# Mutational analysis of a nanobody designed against a recombinase family protein

The target is a recombinase family protein from Eubacteriales, possibly a single domain of it: MDKKVQKRIAFGYNRGFSNNIEINELQAMTVKLIYELYADGESMGSISARFESCSIPSPYNNPKWGKQAISKILSYERYIGDENYPKIIDEELINRVQRVRLEKAK

The starting nanobody, numbered sequentially along its chain, is: QVQLQESGGGLVQAGGSLRLSCAASGSISSSNLLGWYRQAPGKQREFVAISYKEYQMYAGSVKGRFTISRDNAKNTVYLQMNSLEPEDTAVYYCNVYASGKDYWGQGTQVTVSA

Every structure and effect described here is computed from a prediction of the complex, not measured.

## 1. Tyr52Lys + Tyr58Leu

In the nanobody's CDR2, Tyr52 lies against target Leu33, Glu36 and Leu37 and hydrogen-bonds to Asp40, while Tyr58 only grazes target Leu26. With lysine and leucine in their places, predicted affinity falls, and the starting design remains the baseline.

Lys52 keeps the same neighbours and forms a salt bridge with target Asp40, but nanobody Lys53 loses its own bridge to that residue, suggesting that the two lysines compete. Leu58 makes no lasting contact, and nanobody Tyr55 loses its hydrogen bond to target Glu36.

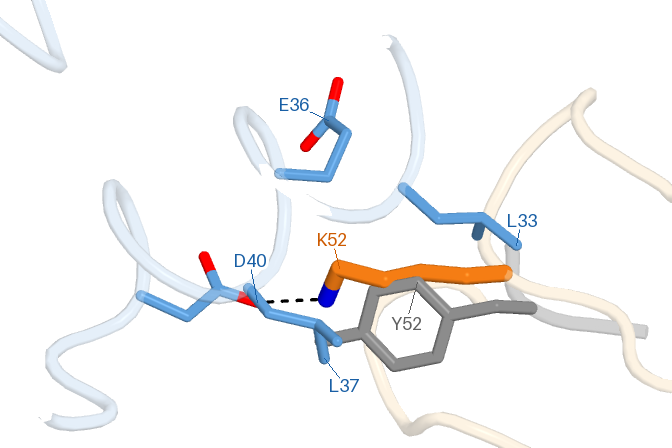
Tyr52Lys, with the old side chain in gray, the new one in orange, and target Leu33, Glu36, Leu37 and Asp40 in blue. In every panel, a dashed line is a polar contact in that particular model; the text counts only contacts that most of the models share.

## 2. Met57Ile + Tyr97Trp

Met57 of CDR2 touches target Leu26, Met29, Thr30 and Ile56, and Tyr97 of CDR3 rests on target Arg50. Predicted binding is essentially unchanged, and neither mutation is kept.

Ile57 contacts target Met29 and Leu33, while the larger Trp97 spans target Leu37, Glu42, Ser46 and Arg50. A gain at one site may offset a loss at the other, or both may be neutral.

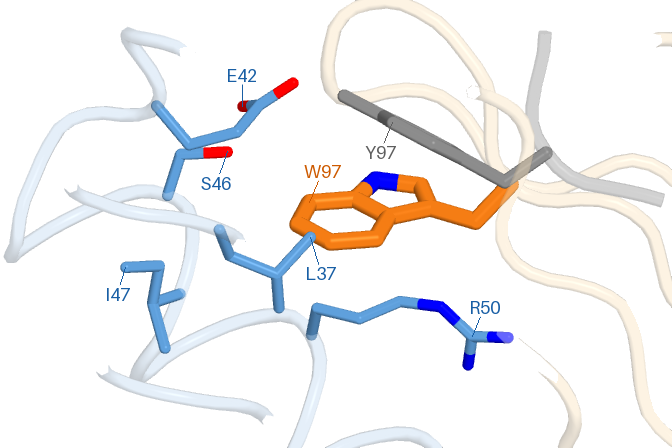
Tyr97Trp beside target Leu37, Glu42, Ser46, Ile47 and Arg50.

## 3. Leu33Phe + Tyr55His

The nanobody's own Leu33, in CDR1, lightly touches target Leu33 and Arg50. Tyr55 of CDR2 lies along target Met29, Lys32 and Glu36, hydrogen-bonding to the last. The variant is predicted to destabilize the complex severely.

Phe33 meets target Leu33, Leu37 and Arg50, and His55 keeps the hydrogen bond but otherwise touches only target Met29. The rigid phenyl ring may fit poorly despite its added contacts, or histidine may be too polar for its site.

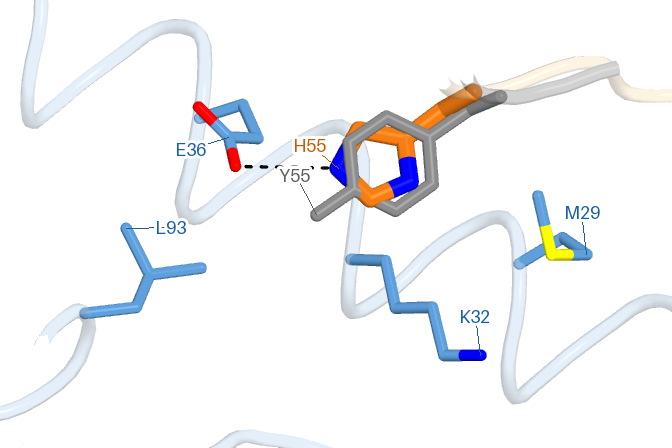
Tyr55His with target Met29, Lys32, Glu36 and Leu93.

## 4. Tyr52Met + Lys53Glu + Met57Arg

Next to the Tyr52 ring, nanobody Lys53 forms salt bridges with target Glu36 and Asp40, although it also lies near target Arg96. Nanobody Met57 covers a largely nonpolar patch. Predicted affinity falls steeply when all three are replaced.

The nanobody can no longer be placed reliably, so its new contacts are unknown. Plausibly, Glu53 repels the target's acidic pair and Arg57 brings charge onto a hydrophobic surface.

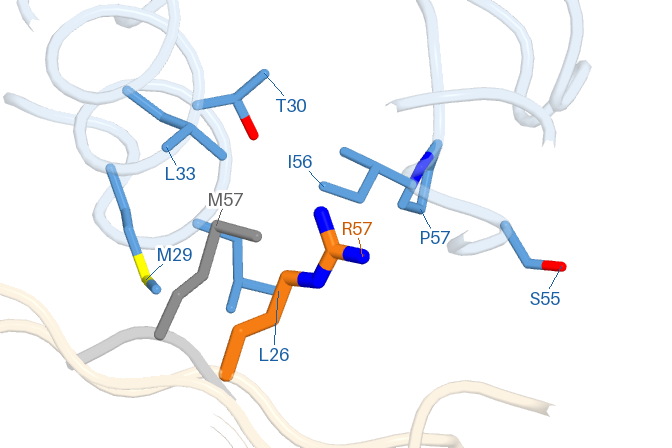
Met57Arg and the target patch around Leu26, Met29, Thr30 and Ile56.

## 5. Ile50Lys + Tyr58Arg

Both CDR2 residues make only glancing contact, Ile50 with target Leu33 and Ile56, and Tyr58 with target Leu26. Making them basic greatly reduces predicted binding.

No dependable binding geometry emerges. One possible cause is that Lys50 must shed water beside hydrophobic target residues that cannot compensate its charge, though Arg58 may also contribute.

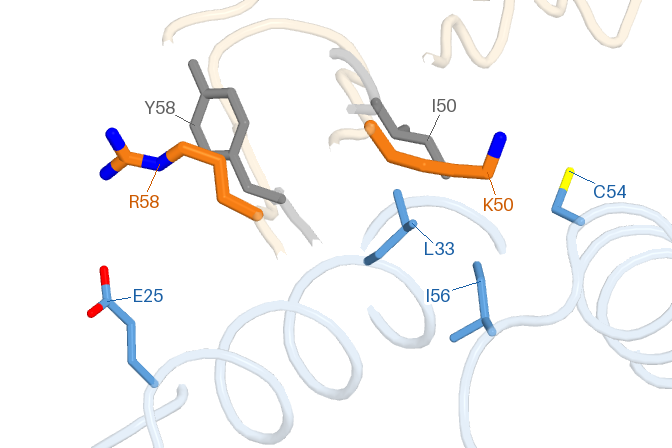
Ile50Lys + Tyr58Arg with target Glu25, Leu33, Cys54 and Ile56.

## 6. Tyr52Phe + Tyr55Trp + Tyr97Pro

Three nanobody tyrosines change: Tyr52 and Tyr55, which hydrogen-bond to target Asp40 and Glu36 respectively, and Tyr97, which leans on target Arg50. Predicted binding is reduced.

Lacking the hydroxyl, Phe52 retains only target Leu33 and Leu37. Trp55 touches only target Glu36, and Pro97 has no persistent partner. Each site gives something up, so the cost may be shared.

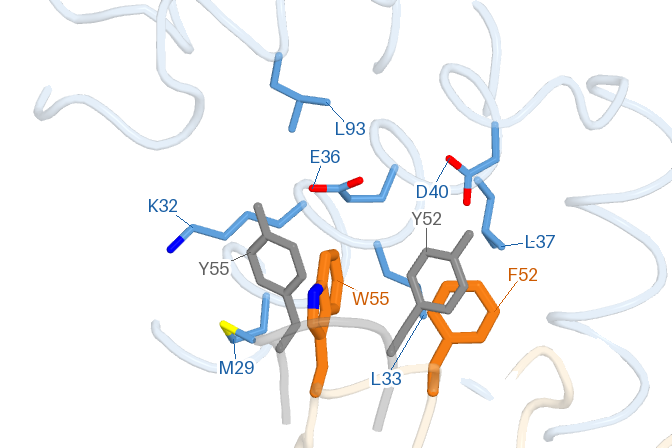
Tyr52Phe + Tyr55Trp with target Met29, Lys32, Leu33, Glu36, Leu37 and Asp40.

## 7. Tyr52Asn + Tyr97Leu

This variant removes the nanobody rings that cover the target helix from Leu33 to Asp40 and, separately, target Arg50. The result is a large fall in predicted affinity.

The nanobody shifts on the target, leaving Asn52 with only target Leu33 and Leu97 with target Glu42. The bonds from Lys53 to target Asp40 and from Tyr55 to target Glu36 also disappear, which suggests that one or both rings help keep CDR2 aligned.

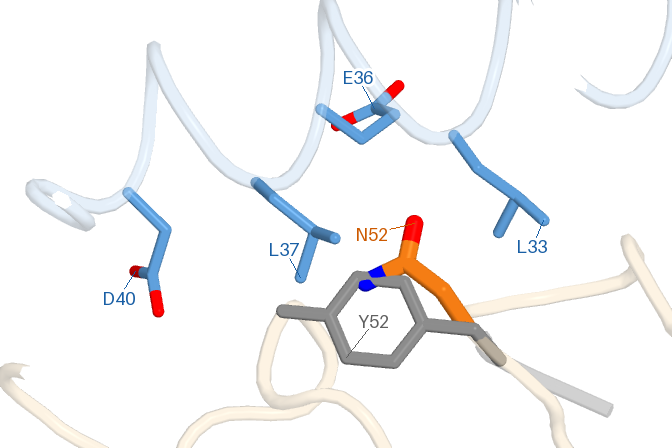
Tyr52Asn opposite target Leu33, Glu36, Leu37 and Asp40.

## 8. Tyr55Val + Tyr97Trp

In the baseline, nanobody Tyr55 contacts target Met29, Lys32 and Glu36, whereas Tyr97 reaches only target Arg50. Predicted affinity rises, and this variant becomes the baseline.

Val55 forgoes the hydrogen bond to target Glu36 and sits against target Lys32 and Leu33. Trp97 again spreads over target Leu37, Glu42, Ser46 and Arg50. The broad indole and compact valine plausibly improve the fit, but tryptophan brings no net gain in variant 2 and cannot be given sole credit.

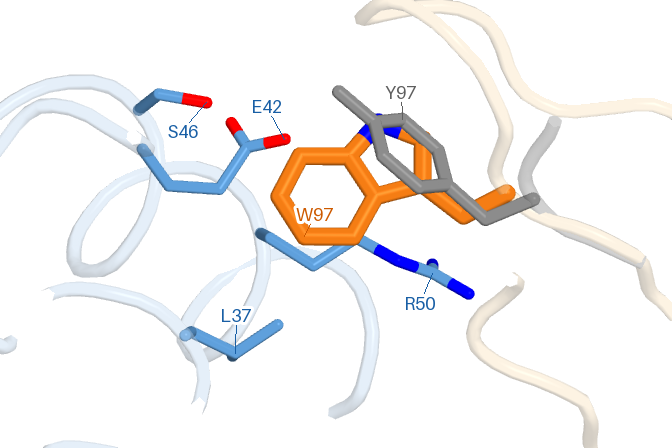
Tyr97Trp with target Leu37, Glu42, Ser46 and Arg50.

## 9. Gln56Leu + Trp97Glu + Asp102Trp

Gln56 of CDR2 brushes target Met29. In CDR3, the newly adopted Trp97 covers the surface around target Arg50, with which Asp102 forms a salt bridge. Together, the mutations are predicted to destabilize the complex.

Leu56 remains peripheral. Glu97 and Trp102 both touch target Arg50, but the salt bridge is gone and Glu97 lies near target Glu42. Lost packing and poorer charge pairing are the likely causes.

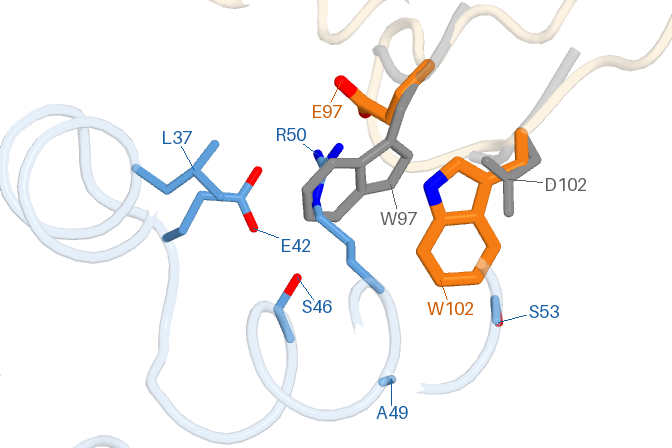
Trp97Glu + Asp102Trp with target residues including Glu42, Ser46, Arg50 and Ser53.

## 10. Leu33Thr + Trp97Gln

Polar residues replace nanobody Leu33, which just reaches target Leu33 and Arg50, and Trp97, which extends from target Leu37 to Arg50. Predicted binding is sharply reduced.

Both new side chains hydrogen-bond to target Arg50, yet position 97 loses target Leu37, Glu42 and Ser46. Hydrogen bonds that water could also supply seem a poor exchange for broad nonpolar contact.

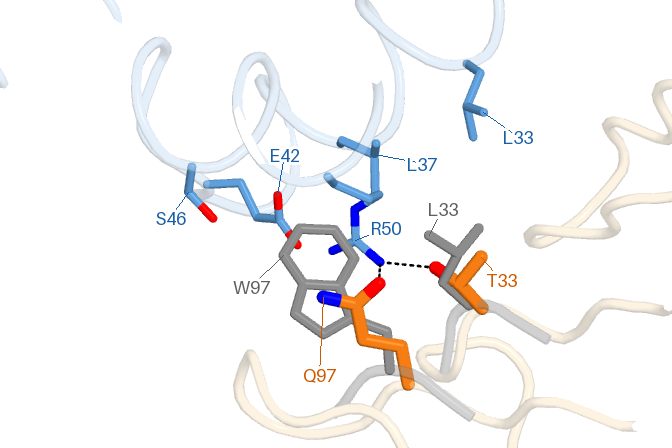
Leu33Thr + Trp97Gln with target Leu33, Leu37, Glu42, Ser46 and Arg50.

## 11. Tyr52Lys + Gln56Trp + Asp102Gln

Nanobody Tyr52 bonds to target Asp40, Gln56 skims target Met29, and Asp102 pairs with target Arg50. With all three mutated, predicted affinity falls far below the baseline.

The modelled arrangement is too uncertain to assign contacts. Losing an aromatic anchor in CDR2 together with a salt bridge in CDR3 is a reasonable explanation, while the role of Trp56 is unresolved.

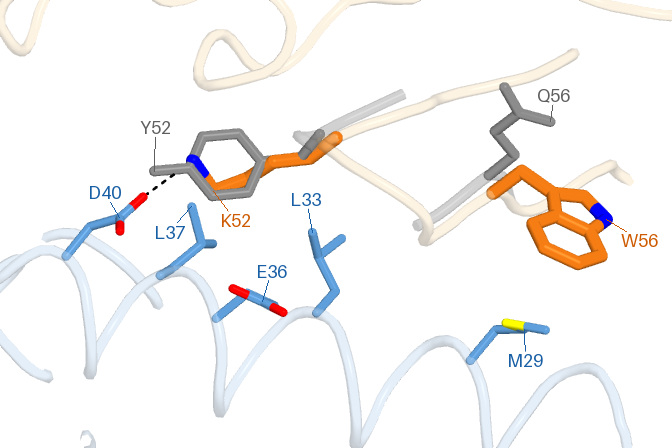
Tyr52Lys + Gln56Trp with target Met29, Leu33, Glu36, Leu37 and Asp40.

## 12. Gln56Leu + Met57Val + Lys101Gly

Nanobody Gln56 sits at the rim of the interface, Met57 occupies the patch around target Leu26 and Met29, and Lys101 of CDR3 has no regular target partner. Predicted binding is about unchanged, so the baseline stands.

Val57 contacts target Met29 and Leu33, while Leu56 and Gly101 gain nothing. A shorter hydrophobic residue appears sufficient at position 57, consistent with isoleucine in variant 2.

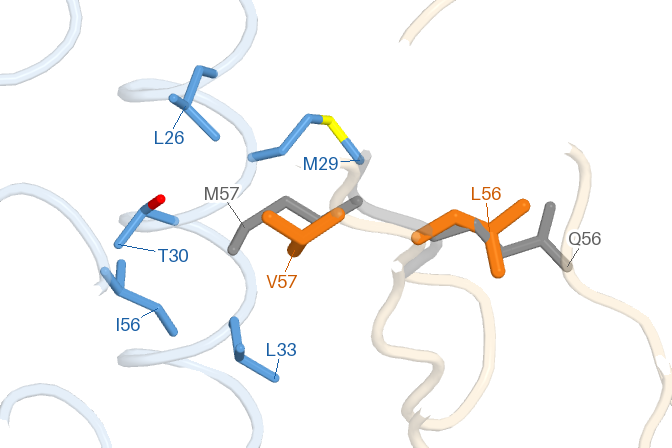
Gln56Leu + Met57Val with target Leu26, Met29, Thr30, Leu33 and Ile56.

## 13. Tyr52Ile + Met57Thr

Branched side chains replace nanobody Tyr52, on the target helix bearing Leu37 and Asp40, and Met57, on the adjoining nonpolar patch. This pair is predicted to destabilize the complex strongly.

No well-defined complex results. Isoleucine offers neither the ring nor the hydroxyl of tyrosine, and threonine puts a polar group where valine has a methyl. Either change could be responsible.

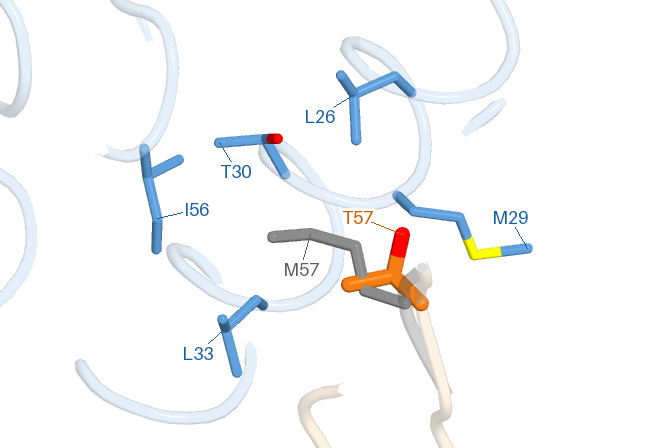
Met57Thr, overlaid on the baseline's pose, with target Leu26, Met29, Thr30, Leu33 and Ile56.

## 14. Gln56Ile + Tyr58Asn

Nanobody Gln56 and Tyr58 have only marginal contact with target Met29 and Leu26, respectively. Predicted affinity holds roughly steady, and the mutations are not retained.

Ile56 and Asn58 touch the same residues just as lightly, although framework Lys63 loses its packing against target Glu25. Both mutated positions probably contribute little to the interface.

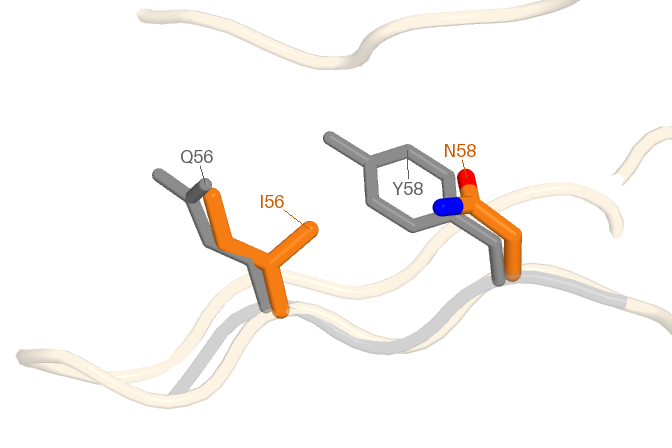
Gln56Ile + Tyr58Asn, with no target residue near enough to be drawn.

## 15. Lys53Val + Trp97Asp

Nanobody Lys53 bridges target Glu36 and Asp40, and Trp97 lies across target Leu37, Glu42, Ser46 and Arg50. Replacing both reduces predicted binding drastically.

The nanobody's position becomes uncertain, so any explanation rests on chemistry. Valine cannot form salt bridges, and aspartate would replace a large ring with a small negative group near target Glu42.

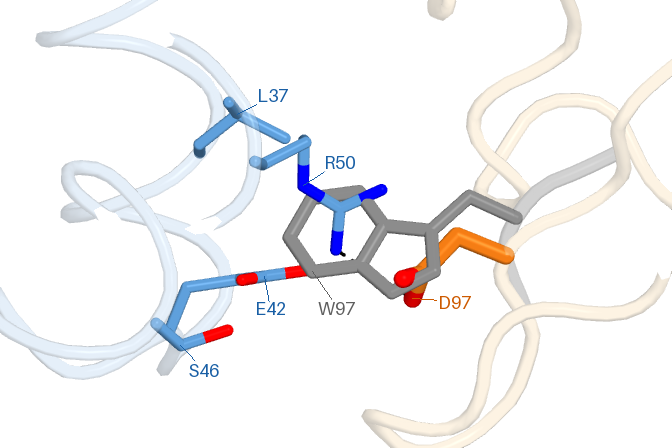
Trp97Asp with target Leu37, Glu42, Ser46 and Arg50.

## 16. Leu33Met + Gln56Leu + Met57Val

Nanobody Leu33 makes scant contact with target Leu33 and Arg50, as does Gln56 with target Met29, while Met57 touches target Leu26, Met29, Thr30 and Ile56. Predicted binding is improved, and all three mutations are kept.

Met33 now settles against target Leu33 and Arg50, Leu56 stays peripheral, and Val57 rests on target Met29. The two CDR2 mutations bring no gain in variant 12, which points to Met33, although Lys101Gly in that variant makes the comparison imperfect. Flexible, nonpolar methionine may fill this space better than rigid phenylalanine or short, polar threonine.

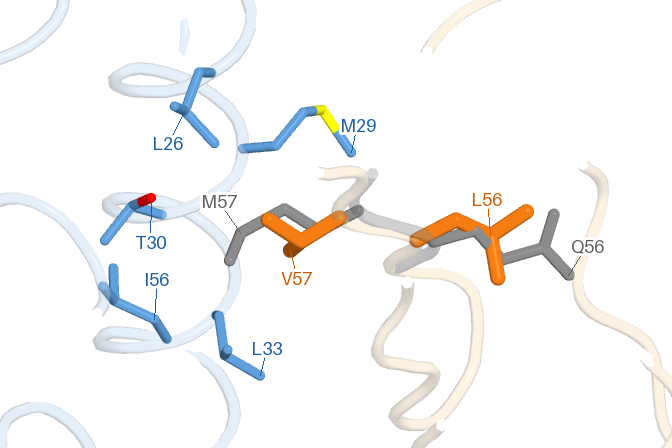
Gln56Leu + Met57Val beside target Leu26, Met29, Thr30, Leu33 and Ile56.

## The resulting design and the target's preferences

Variant 16 is the best design overall, with predicted affinity far above that of the starting nanobody. It carries Leu33Met + Tyr55Val + Gln56Leu + Met57Val + Tyr97Trp, and its interface is modelled with confidence.

Its sequence is: QVQLQESGGGLVQAGGSLRLSCAASGSISSSNMLGWYRQAPGKQREFVAISYKEVLVYAGSVKGRFTISRDNAKNTVYLQMNSLEPEDTAVYYCNVWASGKDYWGQGTQVTVSA

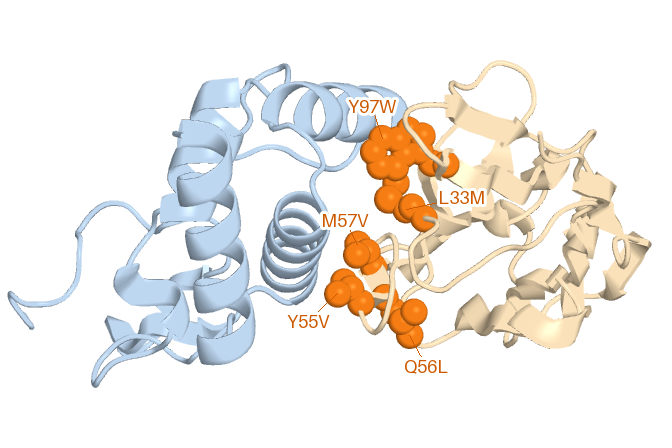
The final complex, with the target in pale blue, the nanobody in pale orange and the mutated side chains as orange spheres.

Along the target helix bearing Leu33, Glu36, Leu37 and Asp40, the predictions favor a binder with Tyr52 for packing and hydrogen bonding and Lys53 for salt bridges. Every variant replacing either fares worse, though always alongside other mutations. Compact hydrophobic residues suit nanobody positions 55 and 57, while 56, 58 and 101 tolerate some change.

Around target Arg50, the predictions favor a large aromatic residue at nanobody position 97, a flexible nonpolar one at 33 and an acid at 102. In the final model, nanobody Tyr37 and Asn95 also hydrogen-bond to this arginine, Phe47 and Ile50 cover target Ile56, and Lys63 pairs with target Glu25.

The same predictions argue against acidic residues at nanobody positions 53 and 97, against charged or polar groups at 50 and 57, and against trading aromatic surface for hydrogen bonds alone.